Client: The target is a rhodanese domain-containing protein from Microbotryomycetes: MAQQPEETPWHAAFPTPSRSLADSSLATISAEELRKKVEEQSDMFKRDFLVVDVRRTDFEDAFIKGAVNLPAHSFYPTLPSLLPILSRYRAVIFHCQSSSGRGPRCAGWYQDALDEANISKEQSQAVVLTGGIKAWVKAYGDDENVTVKLGDNGRKM

The starting nanobody, numbered sequentially along its chain, is: EVQLLESGGGEVQPGGSLRLSCAASGFTFSNADMSWYRQAPGKQREWVSIIMSDGSTYYAESVKGRFTISRDNAKNTLYLQMSSLRAEDTAVYYCARDKNYDDDYDWYYPYDYWGQGTLVTVKP

This is the structural model for those sequences.
């Protein structure tokens, strides 16, 4: 018999995505591969990919240069409005702290929405950054070409 | 109280191997992401490797292919297998429990915890 915590997880109000990391039905990208993309496509106006950081309470210290912060807790209900915006990118790359929960969940919801709208993977695809921001910061946290540190200023977005 | 106790350091010749251990207590080890760091004399502490609670592993470029991080959740023990050691690997090696976040309930513990360190000396 599975034990349940007393409180309900935030995502219980929403459907389970049809895809997951566990069954390998979500595309992934490594931190090293993403670092190369960020460096190669340094002009944010010309990038064909977008990093979506889904952290909320733990959104601190640093983020990947060019990422947008769309908290997981509001992602599903706002997805109909986000789809026309996000689907302009060939890869929408989701991550959270470690990319074991929130990131894959939002990626799954995004890919389901693309499929329901008959948007091909050639146009746009959900991708998960493995290791999340935790692995990223350990490898690249001091590289200002690919990482923005939060503690020094309030930067314009 | 969180306690992390490193062991296994010592002197070794270039090209040699060492295995570091870190005995952990005071928290649910299997739920934690665990890291190794090192600090050479006169230098800043640098990250070496992490093993996530799900078993996935990541390495600093300087040690990739030479070091292997692993864990034994039954023994609450973190390991670092070091091989092909070089003079630049000389440092105090620290075990760390990384910051913790609960993906289901939005709980965040923004503090790392550190051991006392174990010295690794690779002879010139």
């Amino acid at each position: 018999m599975a034990q349940q915590p007393e409180e309900t997880p935030w995502h219980a109000a929403f459907p389970t995505p049809s895809r997951s990391l566990a069954d390998s039905s979500l595309a992934t990208i490594s931190a090293e591969e993403l670092r190369k993309k960020v460096e190669e496509q340094s002009d944010m106006f010309k990038r064909d990919f977008l990093v979506v950081d889904v952290r909320r309470t733990d959104f601190e210290d640093a983020f990947i240069k060019g990422a947008v912060n769309l908290p997981a807790h509001s992602f599903y209900p706002t997805l109909p409005s986000l789809l026309p915006i996000l689907s302009r990118y060939r890869a929408v790359i989701f991550h959270c702290q470690s990319s074991s929960g929130r990131g894959p969940r939002c990626a799954g919801w995004y890919q389901d929405a693309l499929d329901e709208a008959n948007i091909s993977k050639e146009q746009s695809q959900a991708v998960v950054l493995t290791g999340g921001i935790k692995a990223w910061v350990k490898a690249y946290g001091d590289d200002e070409n690919v990482t923005v540190k939060l503690g020094d200023n309030g930067r314009k977005m | 109280e969180v306690q992390l106790l490193e062991s296994g350091g010592g002197e070794v010749q270039p090209g040699g191997s060492l295995r570091l251990s870190c005995a952990a207590s005071g928290f649910t080890f299997s739920n934690a992401d665990m890291s190794w760091y090192r600090q050479a004399p006169g230098k800043q502490r640098e990250w070496v490797s992490i093993i996530m609670s799900d078993g996935s592993t990541y390495y600093a470029e300087s040690v990739k292919g030479r070091f292997t991080i692993s864990r034994d959740n039954a023994k609450n023990t973190l390991y670092l297998q070091m091989s092909s050691l070089r003079a630049e690997d000389t440092a105090v090696y620290y075990c760390a429990r990384d910051k913790n976040y609960d993906d289901d309930y939005d709980w965040y513990y923004p503090y790392d915890y550190w051991g006392q360190g174990t010295l690794v000396t690779v002879k010139p």

Consultant: All structures and verdicts here come from predictions of the interface, not from measurements.

Client: What does W107Y do in the nanobody's CDR3, where the tryptophan only grazes target E7?

Consultant: It is expected to enhance affinity, and this variant becomes the incumbent. The tyrosine rests against target Q3, so the smaller ring may fit better beside the target's N-terminus.

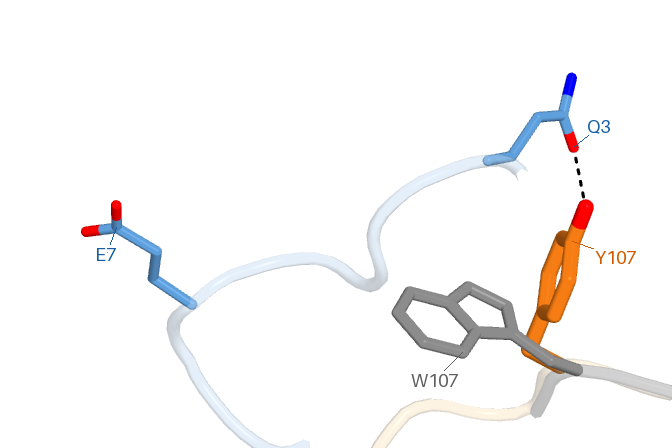
W107Y is shown with target Q3 and E7, with the old side chain gray, the new one orange and target residues blue. These views use one predicted model apiece and draw its polar contacts as dashes; the text follows the consensus of the predictions, so the two can differ.

Client: And D104L with Y109H, both in CDR3? D104 touches target P9 and hydrogen-bonds to H11 and the W10 backbone, while Y109 brushes target A2.

Consultant: Predicted binding is reduced, so the incumbent stays. Leucine keeps the P9 and W10 contacts but loses the H11 bond, H109 has no stable partner, and binder Y107 leaves Q3. The lost bond may matter, though neither substitution is isolated.

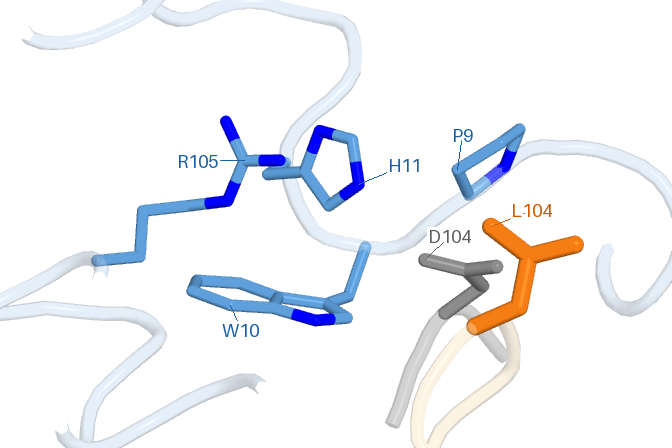
D104L is shown with target P9, W10, H11 and R105.

Client: In CDR2, Y58 lies against target G131 and A135 and hydrogen-bonds to the G131 backbone. What about Y58N?

Consultant: That is computed to be highly unfavorable, and no reliable binding arrangement emerges. Asparagine is probably too short and polar to cover those small residues as a ring does.

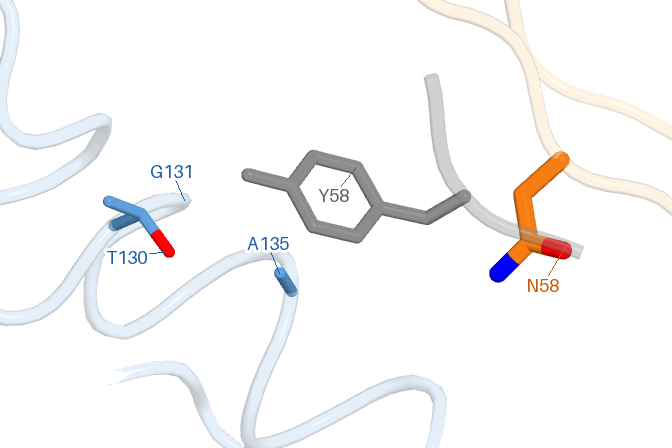
Y58N is shown with target T130, G131 and A135.

Client: How does D102G fare? This CDR3 aspartate has no consistent target contact.

Consultant: It is far inferior by the score, and the nanobody's placement becomes uncertain. Contacts don't explain this, although glycine might loosen the loop.

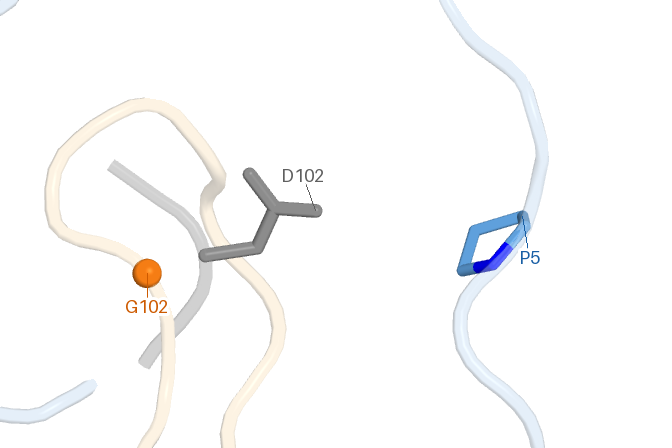
D102G is shown with target P5.

Client: D106S replaces a CDR3 aspartate that forms a salt bridge with target R56, hydrogen-bonds to T57 and touches H73. What happens?

Consultant: It is predicted to be very harmful, leaving no trustworthy model of the complex. Serine can hydrogen-bond, but presumably cannot replace the negative charge facing R56.

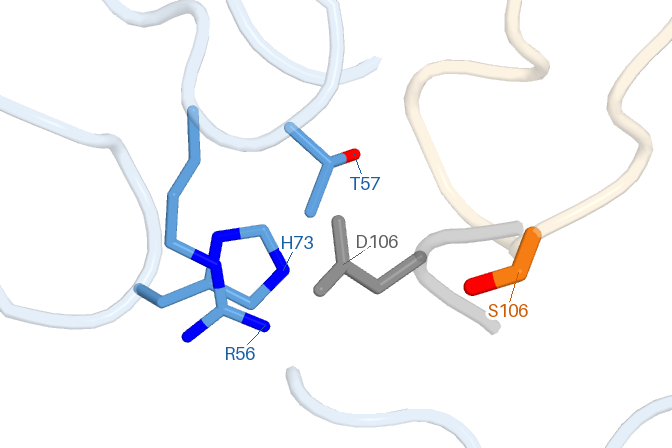
D106S is overlaid on the earlier design's pose, with target R56, T57 and H73.

Client: What about D54N with Y101N? D54 in CDR2 skims target S100, and Y101 in CDR3 rests on target D58 and R102.

Consultant: The pair is expected to reduce affinity sharply and has no dependable docked position. Losing the ring is a plausible cause, but this variant cannot separate the two substitutions.

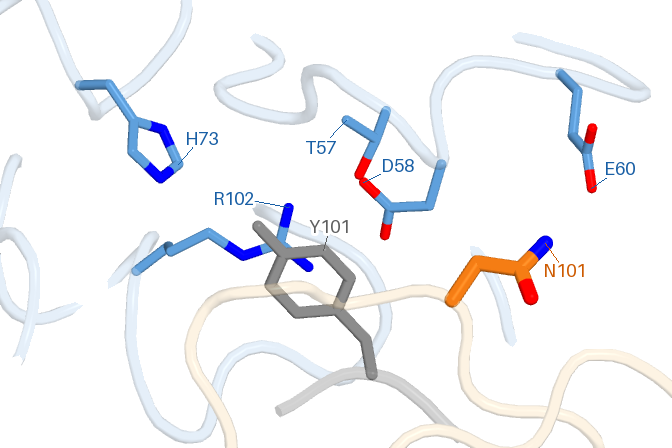
Y101N is overlaid on the earlier design's pose, with target residues including D58 and R102.

Client: And Y109F, at the tyrosine that brushes target A2?

Consultant: Predicted binding is essentially unchanged, so the incumbent keeps Y109. Phenylalanine finds no lasting partner and binder Y107 loses target Q3, suggesting that these contacts count for little.

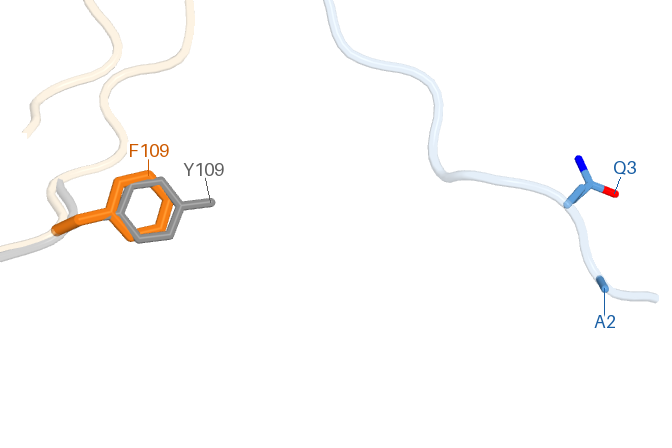
Y109F is shown with target A2 and Q3.

Client: What of S53R with Y58F in CDR2? S53 has no regular target contact, while Y58 covers target G131 and A135 and bonds to the G131 backbone.

Consultant: This variant is superior by the score, and both substitutions join Y107 in the incumbent. F58 lies across target T130, G131 and A135 without the hydrogen bond. Given Y58N, the ring seems to matter more than the hydroxyl. R53 sits near target K134, a like charge that offers no obvious benefit, but neither substitution can be credited alone.

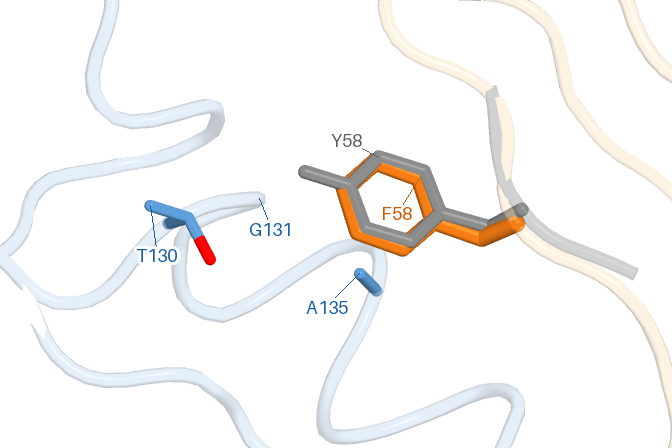
Y58F is shown with target T130, G131 and A135.

Client: In CDR3, D98 touches target K134 and forms a salt bridge with K138. How does D98S compare?

Consultant: Predicted binding is greatly reduced, with no credible bound arrangement. These two lysines on a target helix probably need an acidic partner.

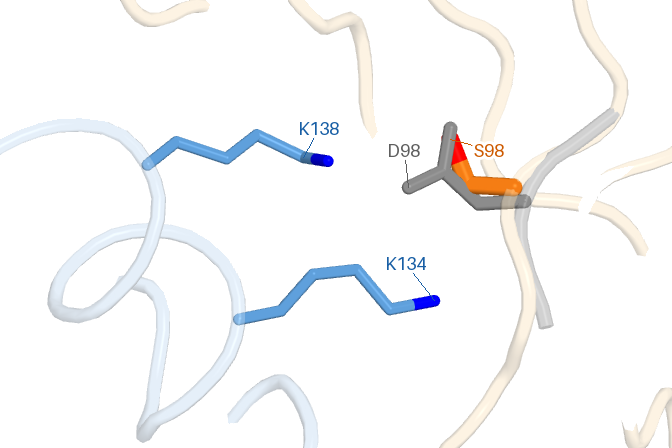
D98S is overlaid on the earlier design's pose, with target K134 and K138.

Client: What about Y101N alone? Here the tyrosine lies against target D58 and R102, hydrogen-bonding to the latter.

Consultant: It is computed to be strongly unfavorable, and the nanobody cannot be placed reliably. The loss needs no help from D54N, perhaps because asparagine lacks the ring's reach and surface.

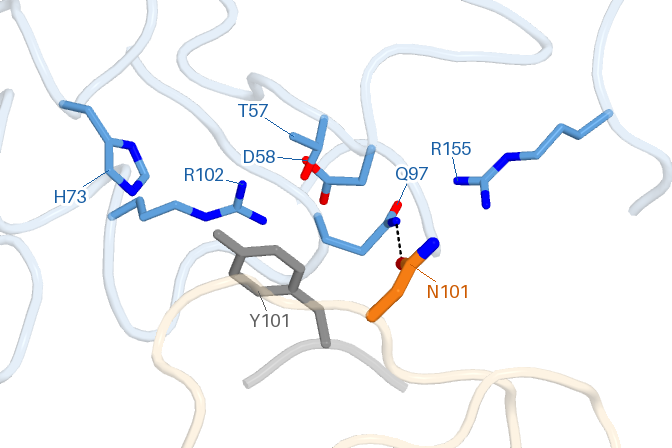
Y101N is shown with target residues including D58, Q97 and R102.

Client: And I50W with D104E? I50 in CDR2 meets target K134 and K138, while D104 engages target P9, W10 and H11.

Consultant: Together they are predicted to be harmful. W50 additionally reaches target S98, G131 and A135, but binder M52 loses G131 and K134, and binder D98 loses K134. E104 keeps its hydrogen bonds and leans on H11 instead of P9, while binder D103 gains a bond to target S100. Tryptophan may crowd its neighbors, though its effect is not isolated.

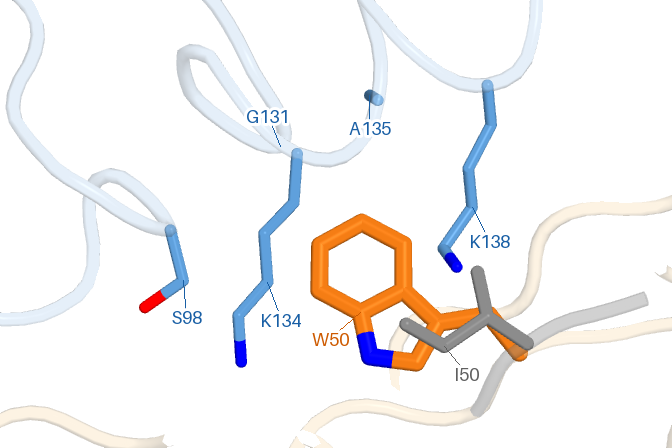
I50W is shown with target S98, G131, K134, A135 and K138.

Client: D103 in CDR3 touches target G101, pairs with R102 and bonds through its backbone to W10. What does D103A do?

Consultant: It is expected to reduce affinity. The W10 bond survives, but the G101 contact and R102 salt bridge go, as does binder Y105's bond to the target E7 backbone. The missing charge is the likeliest cause.

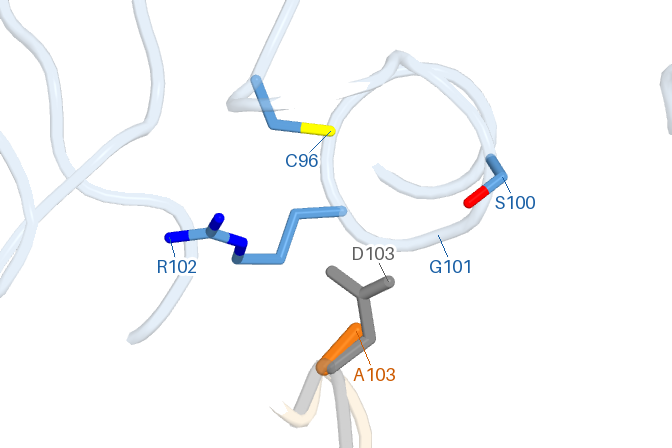
D103A is shown with target C96, S100, G101 and R102.

Client: Y107W restores the starting residue, where tyrosine now only grazes target P5. How does it compare?

Consultant: Predicted binding is improved, making this the incumbent. W107 just brushes target T57. Elsewhere, binder D54 meets target S100, and binder Y101 shifts from target D58 and R102 to Q97 and S98. The opposite swap is favored before R53 and F58 arrive, so context may matter, but this position's own contacts don't explain the reversal.

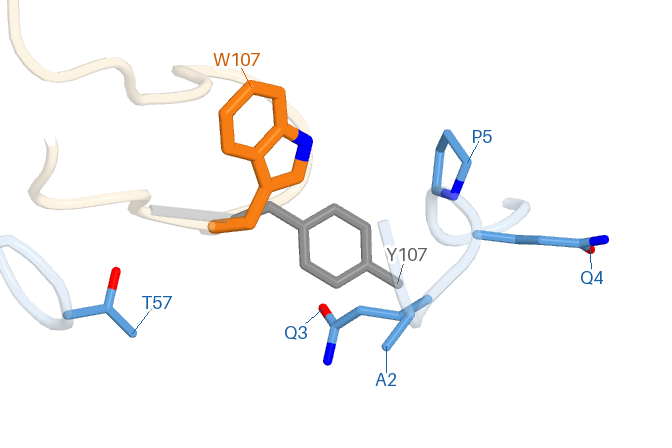
Y107W is shown with target residues including P5 and T57.

Client: What about Y108N, at a CDR3 ring lying across target T57, D58 and E60?

Consultant: By the score it is far inferior. N108 holds no stable contact, which suggests that the ring braces the loop. Binder D33 stops packing against target K134, and binder D54 leaves S100. Binder Y101 trades its S98 bond for contact with D58, and binder D103 gains a bond to the target G101 backbone.

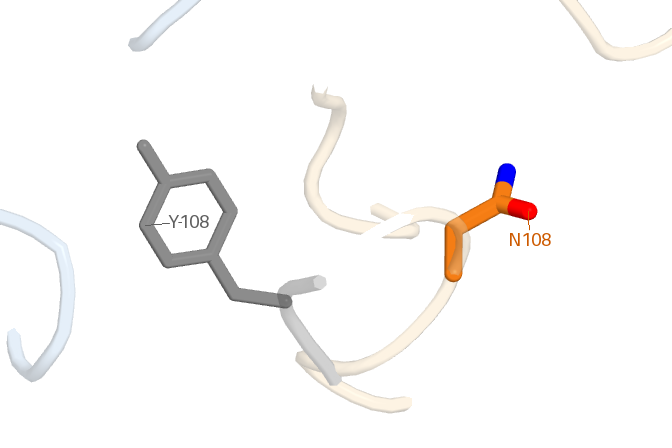
Y108N is shown with the old binder overlaid on the new pose and no target residue close enough to draw.

Client: M52 in CDR2 nestles among target S98, G131, K134 and A135. And M52W?

Consultant: It is expected to reduce affinity greatly, and no convincing complex results. A rigid, bulky ring probably cannot fit where flexible methionine does.

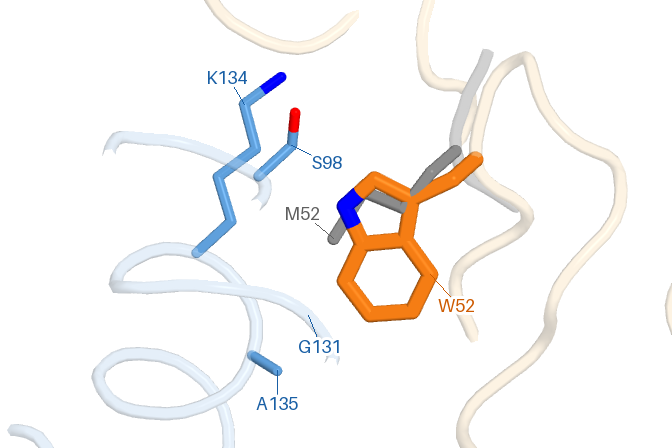
M52W is shown with target S98, G131, K134 and A135.

Client: What does Y101S do, now that the tyrosine touches target Q97 and hydrogen-bonds to S98?

Consultant: It is computed to be unfavorable. Serine keeps Q97 and bonds to target D58 instead. Binder R53 meets target S100, while binder D106 loses its backbone bond to target T57. Both small replacements for Y101 fall short, so the ring's bulk likely helps, though serine's new bond may soften the loss.

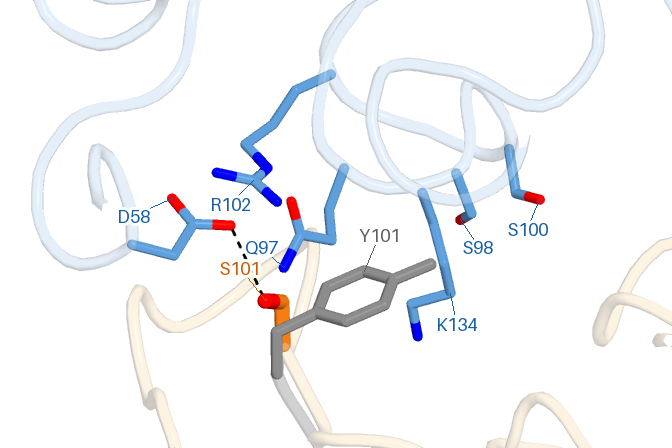
Y101S is shown with target residues including D58, Q97 and S98.

Client: Which design is best overall?

Consultant: The incumbent with S53R and Y58F, and with W107 restored, is far superior to the start by the score: EVQLLESGGGEVQPGGSLRLSCAASGFTFSNADMSWYRQAPGKQREWVSIIMRDGSTFYAESVKGRFTISRDNAKNTLYLQMSSLRAEDTAVYYCARDKNYDDDYDWYYPYDYWGQGTLVTVKP

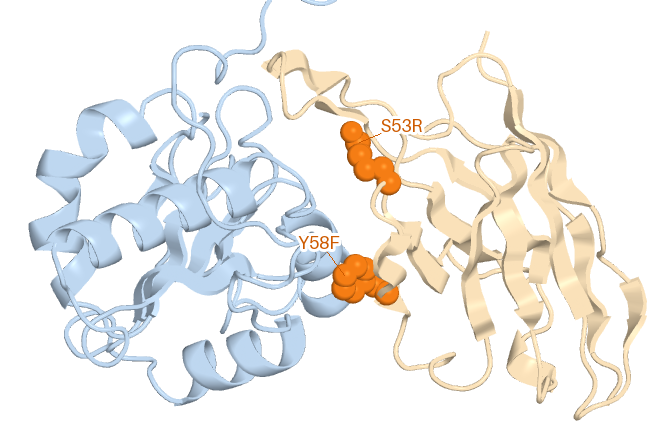
The final complex shows the target in pale blue and the binder in pale orange, with side chains that differ from the start as orange spheres.

Client: What does this target want from a binder?

Consultant: The predictions favor CDR3 acids facing the target's basic residues: binder D98 at K138, D103 at R102 and D106 at R56. They also favor aromatic rings at binder positions 58, over target G131 and A135; 101, beside Q97; and 108, along T57, D58 and E60.

Around target K134 and K138, the models favor the binder's medium-sized hydrophobic I50 and M52. Binder D33, Y37, W47 and K99 also meet those lysines, and Y105 lines the target's N-terminal loop, though none of these five is varied.

The predictions argue against neutralizing those acids, shrinking those rings, or placing tryptophan at binder position 52 or glycine at 102. They also lean toward keeping I50 and D104, but only on the evidence of paired substitutions.